Scientist: The target is a lipoyl-binding domain-containing protein from Sphingomonadaceae: MSSTEIRVPDGIADEETEIVVANWLVDEGDHVDADDVVCELMVTKVTFEVPAPASGVLQQRASVEDIVAVGDLLGVIVAE

The starting binder is an antibody Fv: VH: EVQLVESGGGLVKPGGSLKLSCTASGFTFSEDFMSWVRQTPEKRLEWVAFILAKGLRQYYPDTVKGRFTISRDNAENTLYLQMSSLKSEDTAIYYCARDTGSYLDYWGLGTTLTVSS VL: DIQMTQSPSSLSASLGGRVTITCKASQDISNELAWYQHKPGKGPRLLIHYTSRLQPGIPSRFSGSGSGRDYSFSISNLEPEDVATYYCLQNEDLYSFGAGTKLELK

Where do they meet?

Colleague: On target strand residues V20, A22, N23, E40, M42, V46, T47, E65 and I67, and loop residues E18, T44, K45 and V64. Binder residues carry H: or L: for heavy or light chain, numbered sequentially along each; unprefixed residues are the target's. All structures and binding effects here are computed, not measured. The best design so far is the template for each round.

Scientist: H:D99, in CDR-H3, grazes K45. What's H:D99F likely to do to binding?

Colleague: Likely diminish it greatly. No reliable pose emerges. A bulky, uncharged ring probably suits the space beside the positive lysine less than a small acid does.

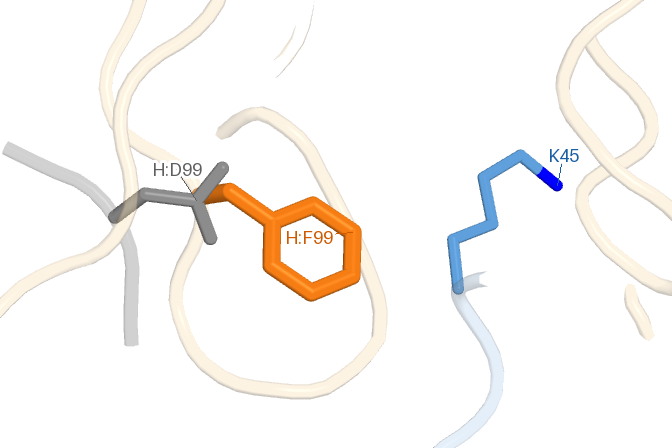
H:D99F beside K45, with the old side chain gray, the new orange and target residues blue. These views use one predicted model apiece and draw its polar contacts as dashes; the text follows the consensus of the predictions, so the two can differ.

Scientist: H:F33, in CDR-H1, rests on A22, and H:Y59, in CDR-H2, on M42, T44 and K45. Can the H:F33V plus H:Y59F variant out-bind the template?

Colleague: No, it is predicted to fall far short, with no dependable placement. Losing the ring at H:33 or the hydroxyl at H:59 could be responsible.

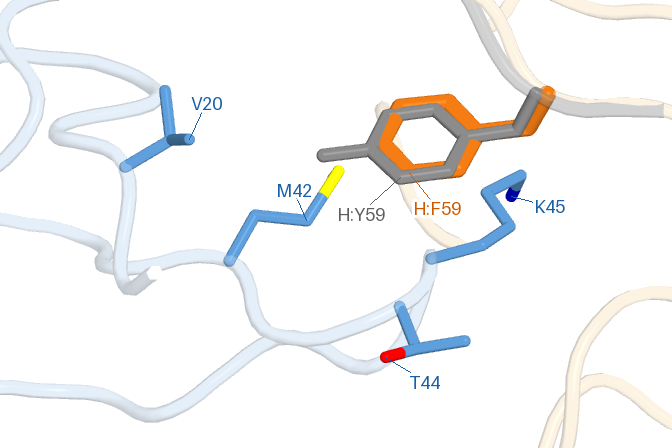
H:Y59F, overlaid on the earlier pose, with V20, M42, T44 and K45.

Scientist: H:R57, in CDR-H2, salt-bridges E18, lies against V20 and makes a backbone hydrogen bond to E65. Does the binder bind better with H:R57F?

Colleague: Yes, better, by prediction. The ring lies against V20, E65 and I67, and covering that largely nonpolar patch apparently outweighs the lost salt bridge. This becomes the template.

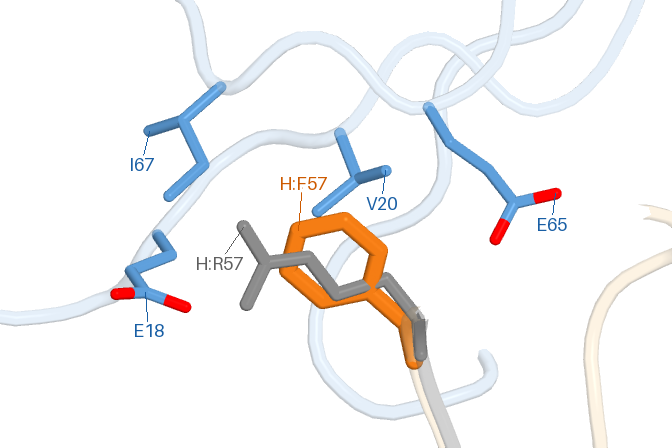
H:R57F with E18, V20, E65 and I67.

Scientist: H:A53, in the same loop, only brushes E65. What's H:A53N likely to do?

Colleague: Likely diminish binding. Asparagine skims A22, N23, V64 and E65. Although H:K54 gains a hydrogen bond to the V64 backbone, the new amide may lose water without finding a good partner.

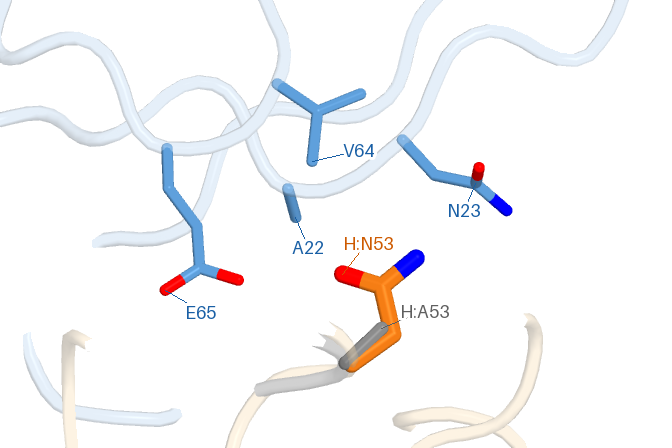
H:A53N with A22, N23, V64 and E65.

Scientist: Back to H:F33, on A22. Can the H:F33Q variant out-bind the template?

Colleague: No, it falls far short in the prediction. Glutamine hardly reaches A22 and the binder shifts. The light chain gains contacts with K45, but L:E32 nears the like-charged E49, and CDR-H2 region contacts with K45, V64 and T44 go. The ring seems to help seat the binder.

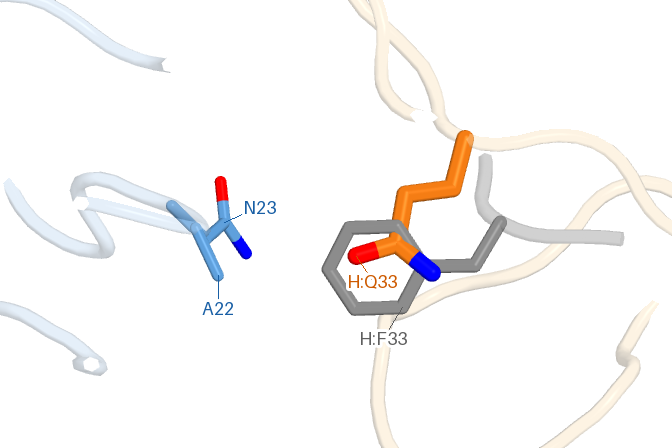
H:F33Q with A22 and N23.

Scientist: H:F50, at the start of CDR-H2, presses on M42 and K45. Does the binder bind better with H:F50Q?

Colleague: No, predicted binding is worse. Glutamine just grazes M42. H:K54 gains a bond to the V64 backbone, but H:Y59 leaves T44, and K45 loses hydrogen bonds with H:G101 and L:Y95. The ring probably helps hold the lysine in place.

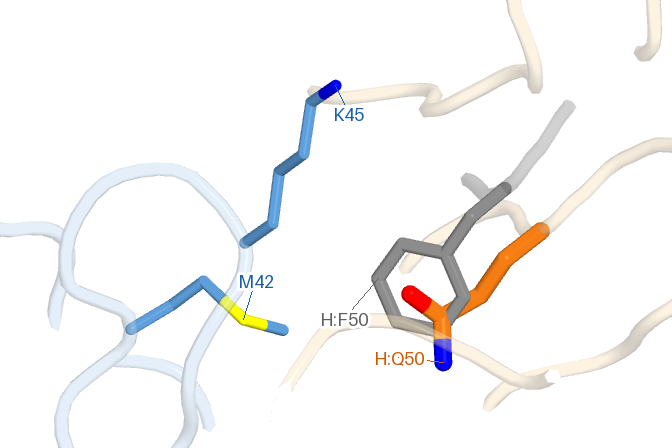
H:F50Q with M42 and K45.

Scientist: What's H:F33E, replacing the ring on A22 with an acid, likely to do?

Colleague: Likely diminish binding sharply, leaving no credible pose. A charge is presumably a poor cover for alanine's methyl group, especially on an acidic target.

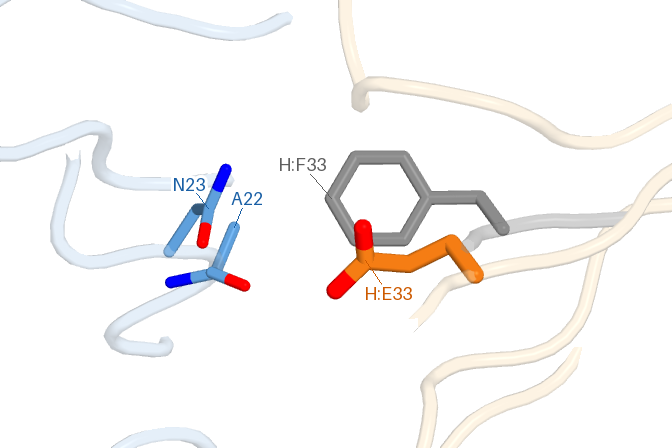
H:F33E with A22 and N23.

Scientist: H:L52, in CDR-H2, contacts M42 and E65, while H:D99 grazes K45. Can the H:L52N plus H:D99E variant out-bind the template?

Colleague: No, it is expected to fall far short, and no trustworthy pose appears. A polar group against methionine or a longer acid near K45 might be at fault; this round can't separate them.

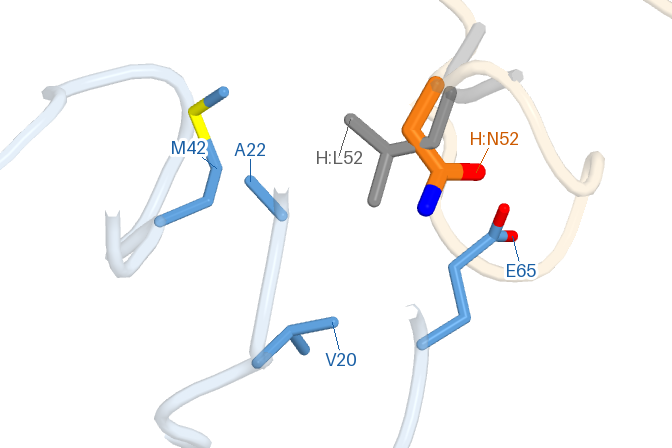
H:L52N, overlaid on the earlier pose, with V20, A22, M42 and E65.

Scientist: L:Y95, in CDR-L3, lies along K45 and hydrogen-bonds to it. Does the binder bind better with L:Y95W?

Colleague: No, about the same, as modelled. Tryptophan keeps the packing without the hydrogen bond. K45 also loses contacts with H:G101 and L:L94 but gains a salt bridge to H:D99, so the changes may cancel. Tyrosine stays.

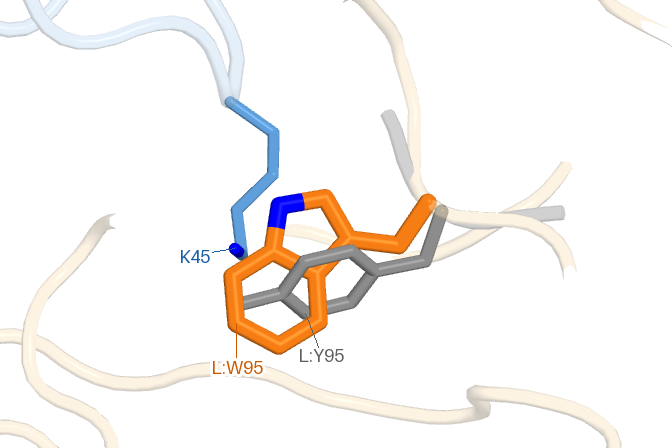
L:Y95W with K45.

Scientist: H:Y59 covers M42, T44 and K45, while L:D93, in CDR-L3, has no consistent contact. What are H:Y59P and L:D93L together likely to do?

Colleague: Likely diminish binding greatly, with no settled pose. Proline removes a broad ring and may distort the backbone, though the light-chain substitution could contribute too.

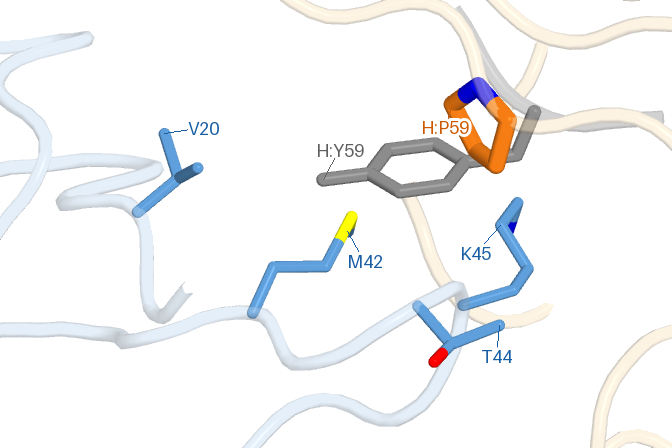
H:Y59P with V20, M42, T44 and K45.

Scientist: Can the H:F33L variant, with leucine replacing the ring on A22, out-bind the template?

Colleague: No, it is predicted to fall short. Leucine settles on N23 instead, and the binder moves, parting H:F50 from K45, H:K54 from V64 and H:Y59 from T44. It costs less than glutamine or glutamate, suggesting that nonpolar character helps but ring shape matters too.

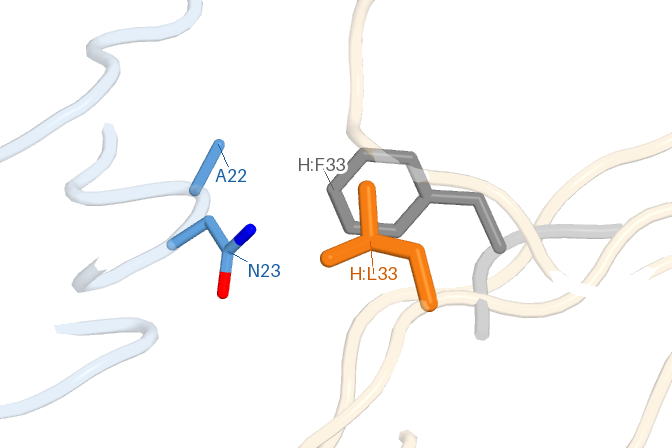
H:F33L with A22 and N23.

Scientist: H:A53 has only its light touch on E65. Does the binder bind better with H:A53G?

Colleague: No, the prediction is about the same. Glycine's backbone hydrogen-bonds to E65, and H:K54 bonds to the V64 backbone, without net benefit. The methyl group seems to contribute little, and alanine stays.

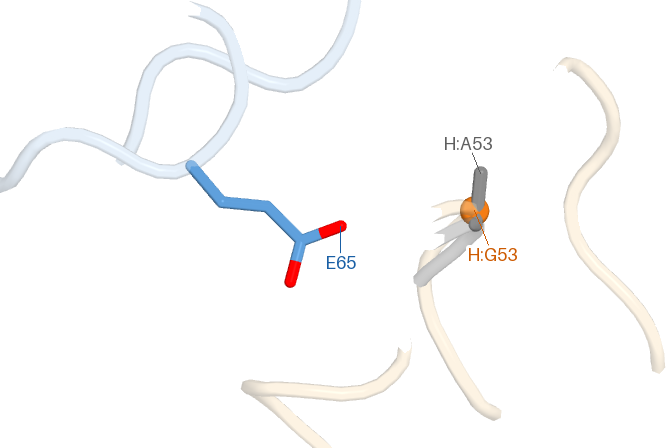
H:A53G with E65.

Scientist: H:K54, in CDR-H2, leans on V64 and E65, and its backbone bonds to E65. What's H:K54L likely to do?

Colleague: Likely enhance binding. Leucine makes the same contacts, so they don't explain the gain; perhaps it sits beside valine more comfortably than a charged, flexible lysine. It joins H:R57F in the template.

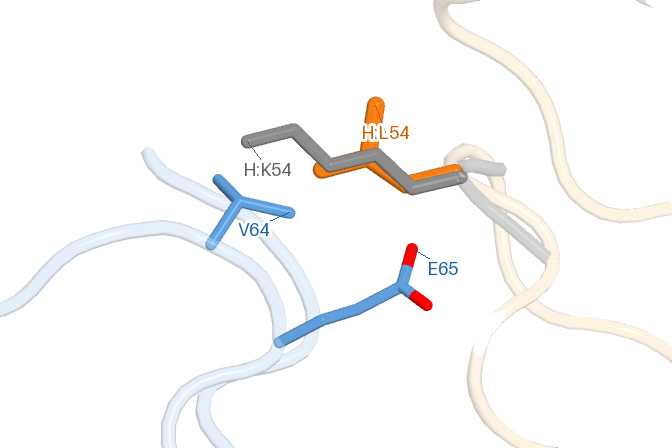
H:K54L with V64 and E65.

Scientist: H:G101, in CDR-H3, skims K45 and T47. Can the H:G101A variant out-bind the template?

Colleague: No, it ties in the prediction. Alanine brushes M42 as well, and H:L52 gains contact with M42. There seems to be room for a methyl but little reward, so glycine stays.

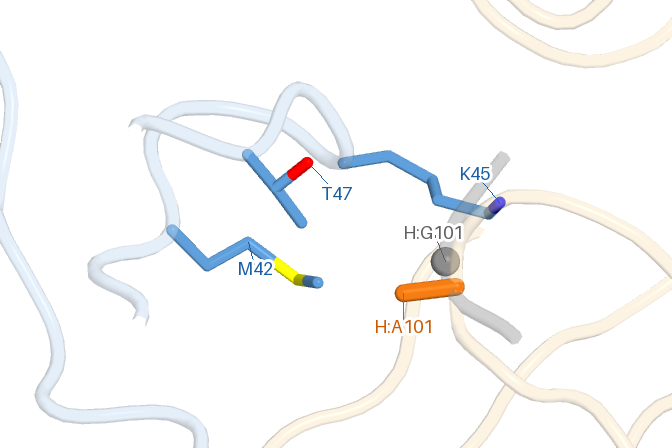
H:G101A with M42, K45 and T47.

Scientist: H:L52 now sits against A22 and E65. Does the binder bind better with H:L52K?

Colleague: No, predicted binding is far worse, with no convincing pose. Despite the nearby glutamate, lysine would probably bury its charge among V20, A22 and M42.

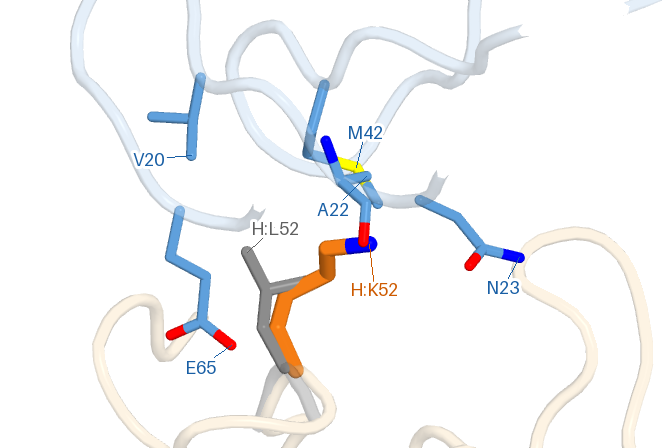
H:L52K, overlaid on the earlier pose, with V20, A22, N23, M42 and E65.

Scientist: H:F33 rests on A22, and H:F57 on V20, E65 and I67. What are H:F33Q and H:F57P together likely to do?

Colleague: Likely diminish binding severely; the binder finds no reliable position. H:F33Q was already very costly alone, so proline's share is unclear, though it removes another contacting ring.

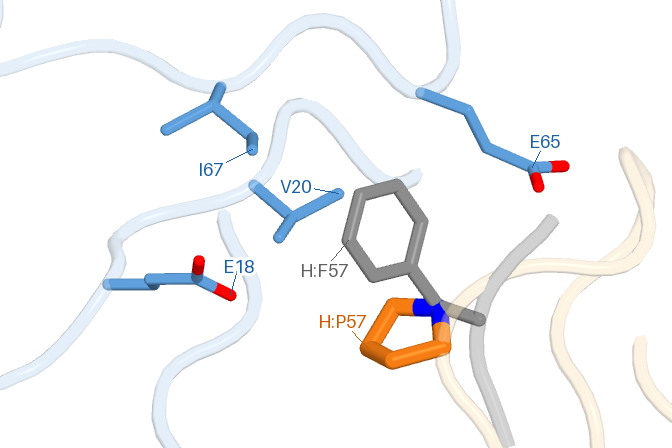
H:F57P, overlaid on the earlier pose, with E18, V20, E65 and I67.

Scientist: H:F33 lies on A22, and the H:A53 backbone now bonds to E65. Can the H:F33Y plus H:A53I variant out-bind the template?

Colleague: Yes, it is predicted to. Tyrosine keeps A22, adds M42 and hydrogen-bonds to E40. Isoleucine keeps the backbone bond and reaches V64. H:L52 also gains M42, and the H:F57 backbone bonds to E65. The hydroxyl and the added nonpolar contact could each help, but neither is isolated. Both enter the template.

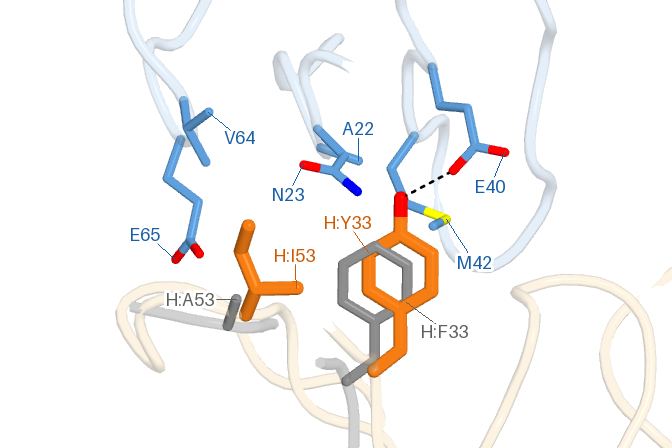
H:F33Y and H:A53I with A22, N23, E40, M42, V64 and E65.

Scientist: Here the H:G101 backbone hydrogen-bonds to K45 and T47. Does the binder bind better with H:G101D?

Colleague: No, worse, as computed. Aspartate contacts T47 but lies close to E40, which likely repels it. H:D99 loses its salt bridge to K45, framework residue H:W47 leaves K45, and H:L52 leaves M42.

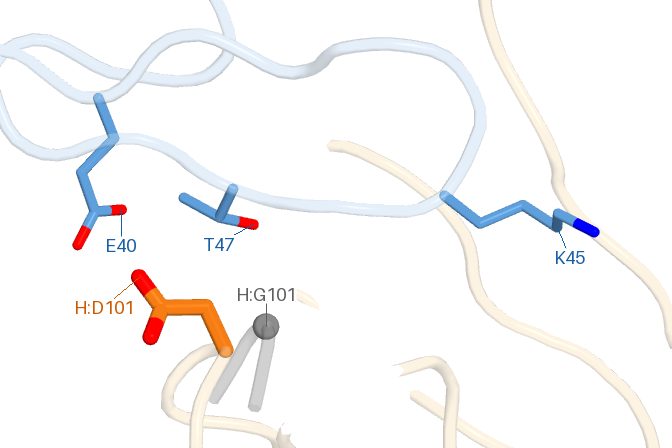
H:G101D with E40, K45 and T47.

Scientist: Which design is best overall?

Colleague: The one carrying H:F33Y, H:A53I, H:K54L and H:R57F, predicted to bind far better than the start, with a confidently modelled interface: VH: EVQLVESGGGLVKPGGSLKLSCTASGFTFSEDYMSWVRQTPEKRLEWVAFILILGLFQYYPDTVKGRFTISRDNAENTLYLQMSSLKSEDTAIYYCARDTGSYLDYWGLGTTLTVSS VL: DIQMTQSPSSLSASLGGRVTITCKASQDISNELAWYQHKPGKGPRLLIHYTSRLQPGIPSRFSGSGSGRDYSFSISNLEPEDVATYYCLQNEDLYSFGAGTKLELK

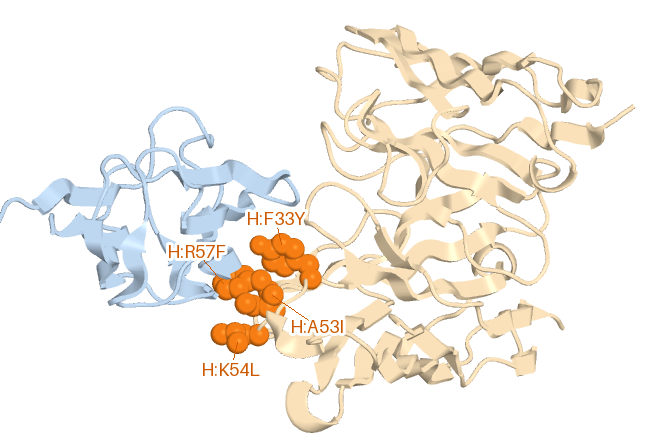
The final complex, with the target pale blue, the binder pale orange and side chains differing from the start as orange spheres.

Scientist: What does this target want from a binder?

Colleague: The predictions favor nonpolar cover despite its many acids. They favor an aromatic ring at H:33 over A22, with tyrosine also reaching E40, and phenylalanines at H:50 against M42 and K45 and at H:57 against V20 and I67. Aliphatic side chains suit H:52 to H:54, covering the surface from M42 to V64, while the backbone of H:53 to H:57 holds E65.

Around K45, they favor keeping aspartate at H:99, tyrosine or tryptophan at L:95, and glycine or alanine at H:101. H:Y59, on M42 and T44, seems worth keeping, though it is only changed alongside other substitutions.

They disfavor losing the ring at H:33 or H:50, lysine at H:52, asparagine at H:53, a bulky ring at H:99 and an acid at H:101 near E40. Prolines at H:57 and H:59 are also suspect, with only paired substitutions as evidence.